The target was a BppU N-terminal domain-containing protein from Veillonella.

Target sequence: MAKKGKSHAAEYDFTLDQGSDYRFQLEIYNSDDTPKDITKNTYVCKIRRDAEDEEVLTEAVATIISNNIVEFHFRDEDTGNIDTDGLNYQELTEATYDILQITPDGEVTRLVNGFCSVSPGISYH

Starting minibinder sequence: MERRRRREEFRRNLRRARRIKKEEVKEYNDDNVSVRPQLRLNIEKDRYSIRIFIDRRDDDGGITRRYIEFFVSKNEDGDLIVLRSDEGEEEQ

Folding the sequences together gives this model.
Amino acid sequence: MAKKGKSHAAEYDFTLDQGSDYRFQLEIYNSDDTPKDITKNTYVCKIRRDAEDEEVLTEAVATIISNNIVEFHFRDEDTGNIDTDGLNYQELTEATYDILQITPDGEVTRLVNGFCSVSPGISYH
Amino acid sequence: MERRRRREEFRRNLRRARRIKKEEVKEYNDDNVSVRPQLRLNIEKDRYSIRIFIDRRDDDGGITRRYIEFFVSKNEDGDLIVLRSDEGEEEQ
Repeated sequence: MAKKGKSHAAEYDFTLDQGSDYRFQLEIYNSDDTPKDITKNTYVCKIRRDAEDEEVLTEAVATIISNNIVEFHFRDEDTGNIDTDGLNYQELTEATYDILQITPDGEVTRLVNGFCSVSPGISYH
Repeated sequence: MERRRRREEFRRNLRRARRIKKEEVKEYNDDNVSVRPQLRLNIEKDRYSIRIFIDRRDDDGGITRRYIEFFVSKNEDGDLIVLRSDEGEEEQ
């Protein structure tokens, strides 16, 4: 009988203002609520129009800033270049994203998923 | 089914709360204020909270960090509910 893994990604929705920087963090704990050492893991955060879509609209830069904290930075040049075809901020047609954790052994876990609204920039041409 | 409607309502309310906090901070100019969301995850216990740091730089270069934190859970239908929220202030 195969062991069934159960994984519940945390749900978090956010907005990117095109042409602006956006940062958010994960702070990760062991079951006993002590800080978890994540320093050997790789983190990936990609935004897509649809969870089933292979095309990536943009990707955050992931930086491990302490033993248990990773920061995701969507740079202003990257948010400015998002192709918003098929997205509509006024009608709440949102892009999707997730965050993957990849261990040195190659084990992949989805930690976070949600929706990302892309708000058009007024100052950019 | 009402599950999708409740989920959409929760997300809308959370976005509204974030928007309201952003408006309260607008009085101090965007250059002096940064908003930094943080998800605090206990992966093995399938628990998390959403903490939003609001850093305000004053005229003498000091930084005041406030936060609001939402502790969330999923019910048996998969709806996200807010169990409680906390507010606080950290070092300058």

All structures and binding outcomes described here were computed predictions, not measurements.

## Design 1: R40E and K74A

Together, R40E and K74A were predicted to be very harmful relative to the starting template, and gave no reliable pose. Binder R40, in the first strand, had formed a salt bridge with target E27 and a hydrogen bond with Y29, whereas K74, in the third strand, only grazed the target. Repulsion between the new glutamate and E27 was a plausible cause, although neither edit was tested alone.

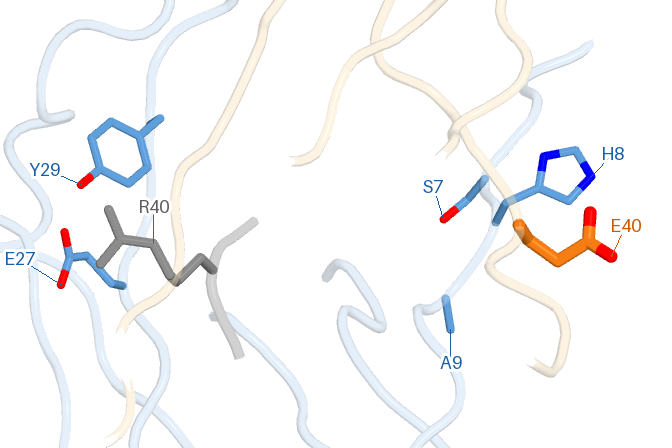
R40E overlaid on the template's pose near target E27 and Y29, with the old side chain gray, the new one orange and target residues blue. Dashes in these pictures mark polar contacts in a single prediction; the description keeps to bonds found in a majority of the models.

## Design 2: R11V

R11V was predicted to be harmless. In the binder's first helix, arginine had paired with target D13 and rested against F115, while valine merely brushed target L92. That salt bridge appeared dispensable, and the template stayed unchanged.

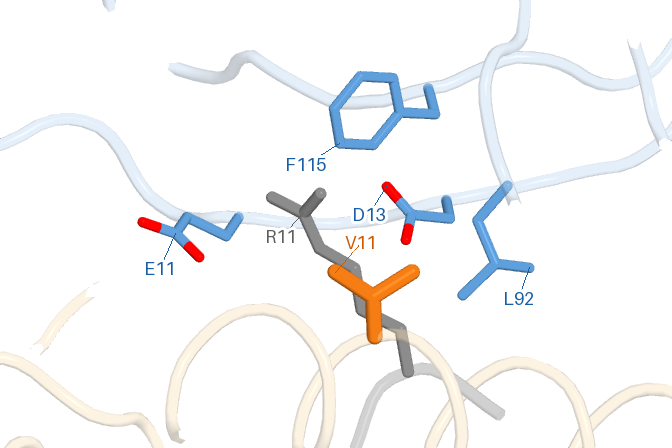
R11V with target E11, D13, L92 and F115.

## Design 3: P37A

With P37A, the binder was predicted to bind far more weakly. Alanine kept this first-strand position's backbone hydrogen bond to target Q25 but lost proline's packing against Y12 and F24. A new contact between binder F10 and target D13 did not compensate. Losing the proline ring's hold on backbone shape may also have mattered.

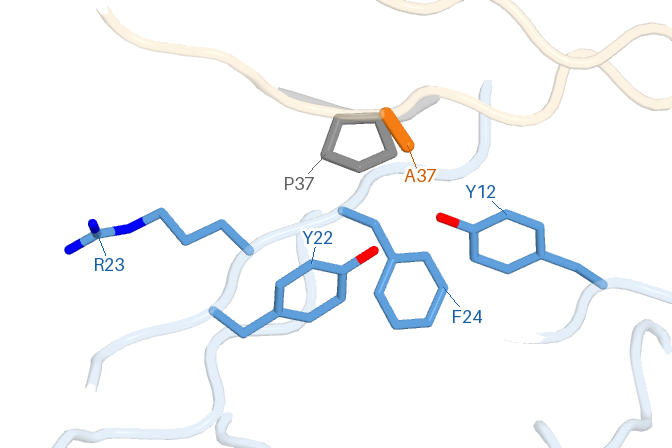
P37A beside target Y12, Y22, R23 and F24.

## Design 4: K74R

K74R left predicted binding essentially unchanged. Lysine had only skimmed target H8, A9 and E11; the longer arginine lay against H8 and formed a salt bridge with E11. The added contacts brought no evident benefit, and the edit was not kept.

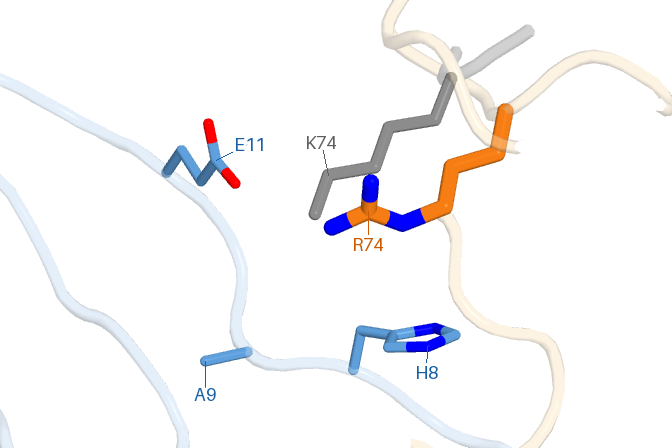
R74 and the original lysine near target H8, A9 and E11.

## Design 5: R15F and L41G

Combining R15F with L41G was predicted to be severely harmful, with no dependable pose. Binder R15, in the first helix, had paired with target E94. Binder L41 had nestled against target L26 and L111 while its backbone bonded to E27 and Y29. Glycine removes such hydrophobic packing and tends to destabilize strands, making it a likely but unisolated cause.

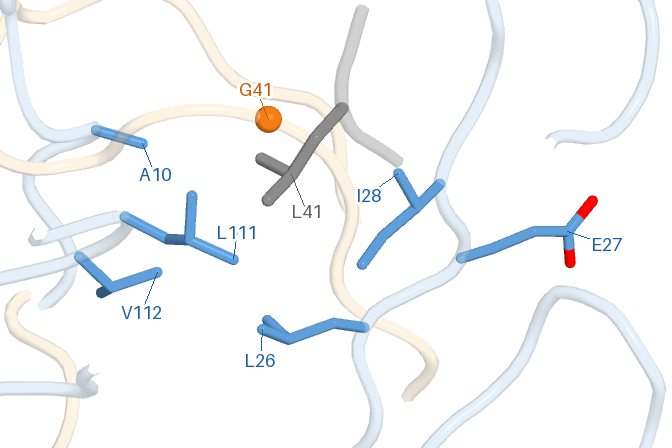
L41G superimposed on the template's pose near target L26, L111 and V112.

## Design 6: Q38M

The Q38M edit was predicted to be neutral and was not retained. Methionine preserved this strand position's packing against target Q25 and E27 but gave up glutamine's hydrogen bonds to them, suggesting that the polar tip was not essential.

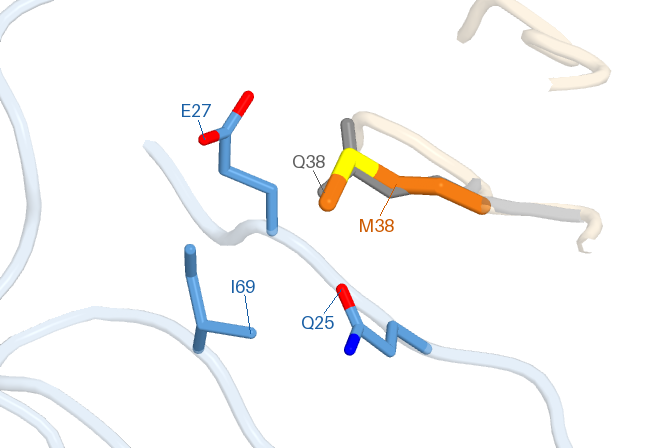
Q38M alongside target Q25, E27 and I69.

## Design 7: P37V and R40K

A binder carrying P37V and R40K was predicted to bind more weakly. Valine retained contact with target Y12 and Q25 but not F24, and lysine leaned on target Y29 without arginine's salt bridge to E27. The pose shifted, and binder R51 paired with E27 instead. Either edit could have been responsible.

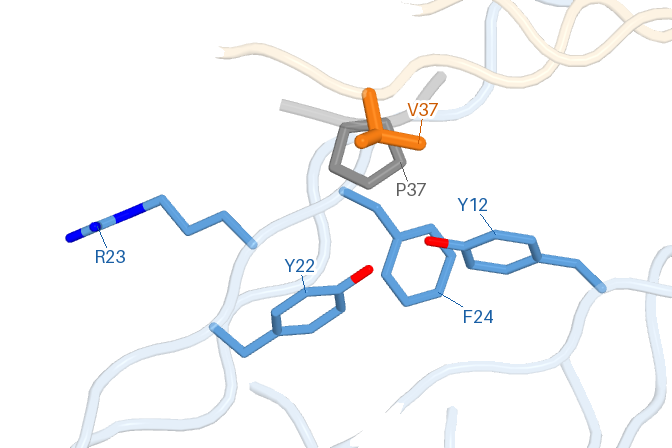
P37V near target Y12, Y22, R23 and F24.

## Design 8: R15Q and R18A

R15Q and R18A were jointly predicted to be harmless. These helix edits removed a salt bridge to target E94 and a hydrogen bond to the D13 backbone, respectively. Binder R4 took over the pairing with E94, perhaps cushioning the loss. The starting sequence remained the template.

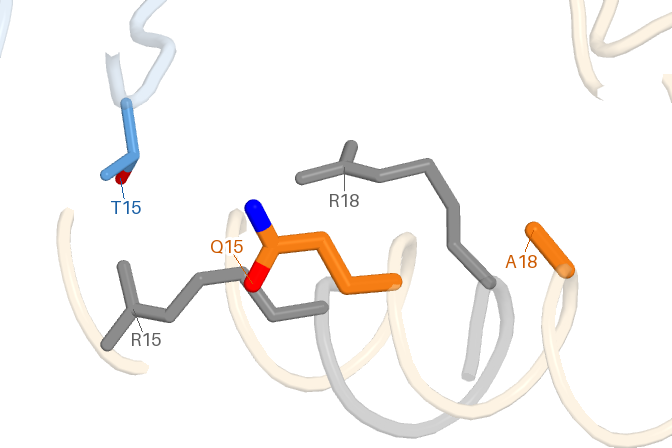
R15Q and R18A near target T15, with the old binder overlaid on the new pose.

## Design 9: R18D and P37G

The pair R18D and P37G was predicted to be helpful and became the template. Aspartate lost the hydrogen bond to the target D13 backbone and only grazed T15. Glycine gave up proline's packing, but its backbone now bonded to target R23 as well as Q25, and binder K21 paired with target D17. Glycine's flexibility may have let the strands pair further, though its contribution was not isolated.

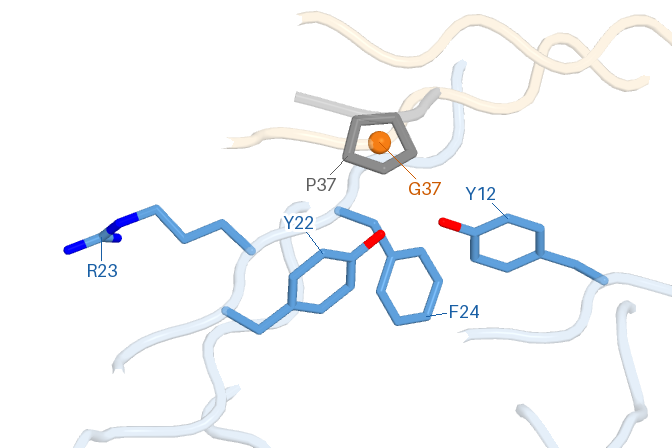
P37G next to target Y12, Y22, R23 and F24.

## Design 10: N42L and D46L

Introducing N42L and D46L was predicted to be strongly harmful, and no credible pose emerged. Binder N42, ending the first strand, had hydrogen-bonded to target D33 and the backbone of N30 and S31. Binder D46, in the following loop, had paired with target K6. Leucine side chains can supply neither interaction, which may explain the result.

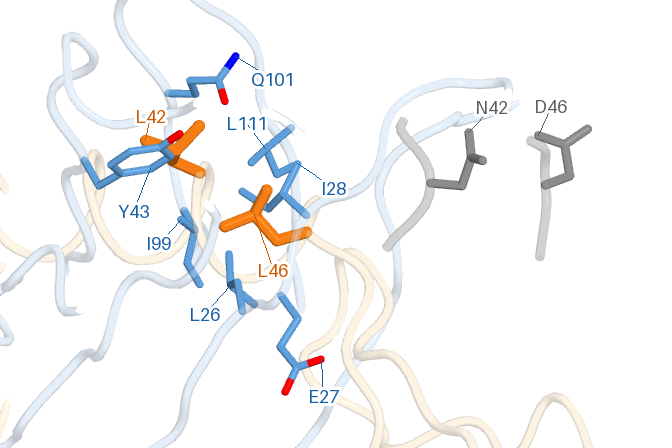
N42L and D46L laid onto the template's pose, with target residues including L26, E27, I28 and L111.

## Design 11: D30Q and L41A

D30Q with L41A was predicted to bind much more weakly. Binder loop position 30 made no lasting target contact before or after. Alanine at 41 kept the backbone bonds to target E27 and Y29 but no longer reached L26, and binder K45 and Y48 also lost polar contacts. The missing leucine was the likelier cause, implying that backbone pairing alone was insufficient.

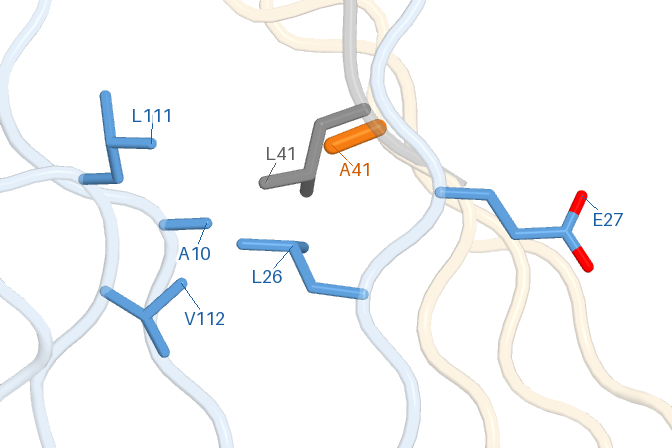
L41A with target A10, L26, E27, L111 and V112.

## Design 12: L41R and E44K

For L41R plus E44K, the predicted effect was very harmful, and the binder could not be placed reliably. Arginine put a charge where leucine had met hydrophobic target L26, probably a poor match. Lysine replaced a binder loop glutamate that had hydrogen-bonded to target S31 and may have contributed too.

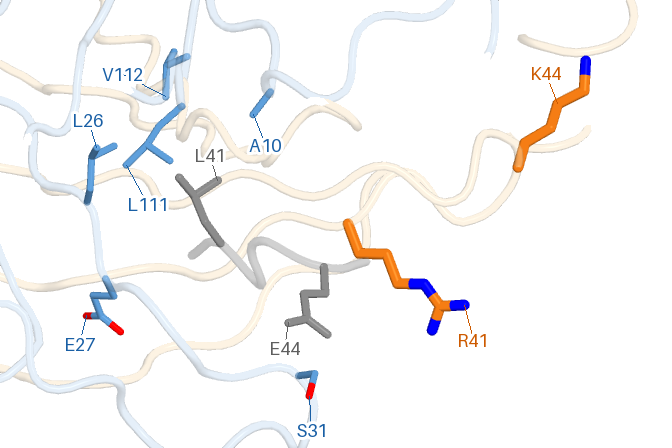
L41R and E44K overlaid on the template's pose near target L26, S31 and L111.

## Design 13: G37V and K45Y

G37V and K45Y together were predicted to weaken binding greatly. Binder G37 had bonded to the backbone of target R23 and Q25, and loop residue K45 to D33 and the S31 backbone. The binder adopted a different pose in which neither new residue held a stable target contact, so their effects could not be separated.

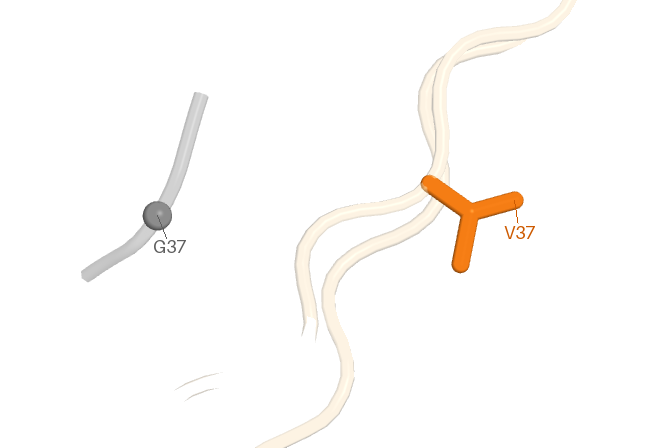
G37V with the old binder laid onto the new pose and no target residue near enough to draw.

## Design 14: L39M

With L39M, the binder was predicted to bind more tightly, and the edit joined the template. Methionine kept leucine's contacts with target Y12, L26 and V112 and its backbone bonds to Q25 and E27, while also reaching A10 and F24. Its longer, flexible side chain probably filled this hydrophobic patch better.

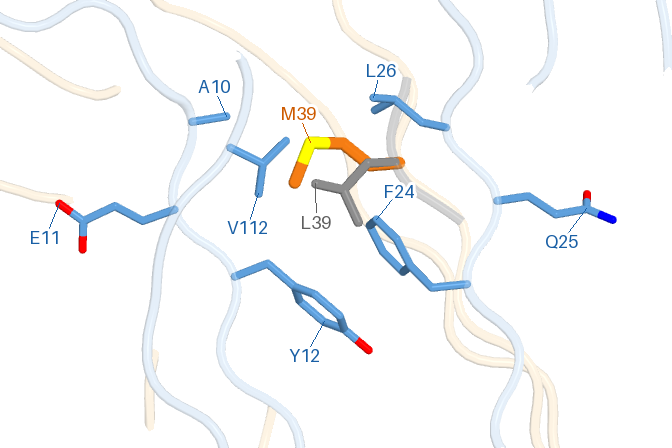
L39M among target A10, Y12, F24, L26 and V112.

## Design 15: G37Y

G37Y was predicted to be highly harmful. Tyrosine lay against target Y22 and F24, but the backbone bond to R23 disappeared, as did contacts from binder K21 to target D17 and binder L41 to target L26. Since alanine had also fared poorly despite its small size, backbone geometry seemed to matter more here than packing.

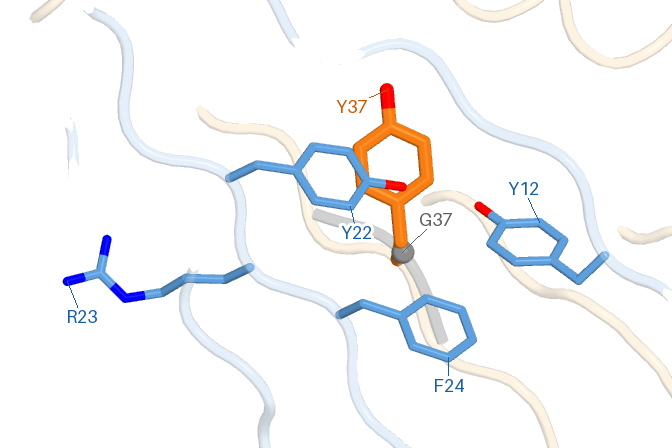
G37Y beside target Y12, Y22, R23 and F24.

## Design 16: F10Y and D46N

F10Y and D46N were predicted to be helpful in combination, and both were carried forward. In the first helix, phenylalanine had only brushed target E11, Y12 and D13, whereas tyrosine hydrogen-bonded to the side chain and backbone of D13. Binder position 46 had no persistent contact in this template or after the edit. The added hydroxyl was thus the likelier, though unproven, source of the gain.

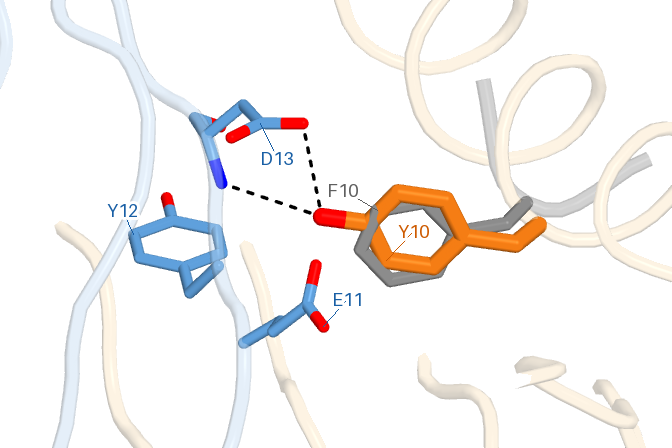
F10Y with target E11, Y12 and D13.

## Design 17: D30E and Y48L

The binder with D30E and Y48L was predicted to bind far more weakly and lacked a trustworthy pose. Binder D30 had only grazed target I122. Binder Y48, in the second strand, had covered target A10 and E11 and hydrogen-bonded to the E11 backbone. Leucine lacks both ring and hydroxyl, so this edit was the more probable cause.

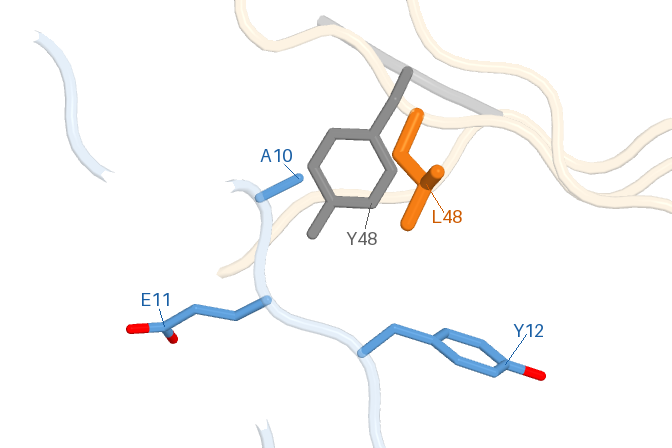
Y48L near target A10, E11 and Y12.

## Final design and target preferences

Design 16 was the best overall, carrying F10Y, R18D, P37G, L39M and D46N. It had a confidently modelled interface and was predicted to bind far more tightly than the starting binder.

Final sequence: MERRRRREEYRRNLRRADRIKKEEVKEYNDDNVSVRGQMRLNIEKNRYSIRIFIDRRDDDGGITRRYIEFFVSKNEDGDLIVLRSDEGEEEQ

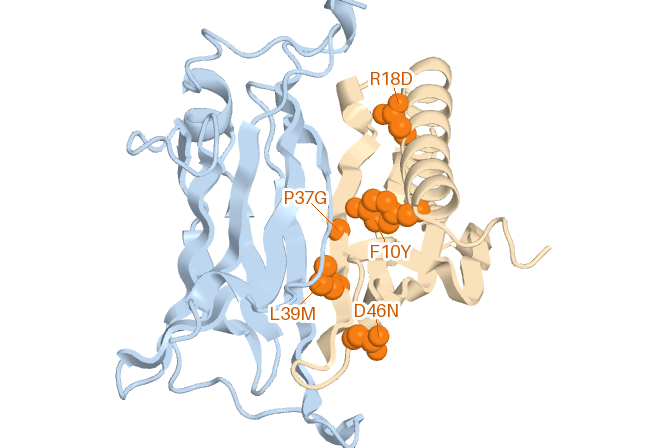
The final complex, with the target pale blue, the binder pale orange and side chains differing from the start as orange spheres.

The predictions favored a binder strand, residues 37 to 41, paired backbone to backbone with target R23 to Y29. Position 37 suited glycine, or the original proline, while designs with alanine, valine or tyrosine fared worse. Methionine at 39 and leucine at 41 supplied hydrophobic packing around target L26, and arginine at 40 complemented target E27.

On the flanks, the favored design used Y10 to hydrogen-bond with target D13, Y48 to engage target A10 and E11, and polar N42, E44 and K45 to meet target S31 and D33. Binder positions 11, 15, 18 and 38 tolerated substitution, and arginine at 74 offered no advantage. Mostly on the evidence of paired edits, the predictions argued against a small or charged residue at 41, an acid at 40, and hydrophobic replacements that remove the hydrogen bonds of 42 or 48.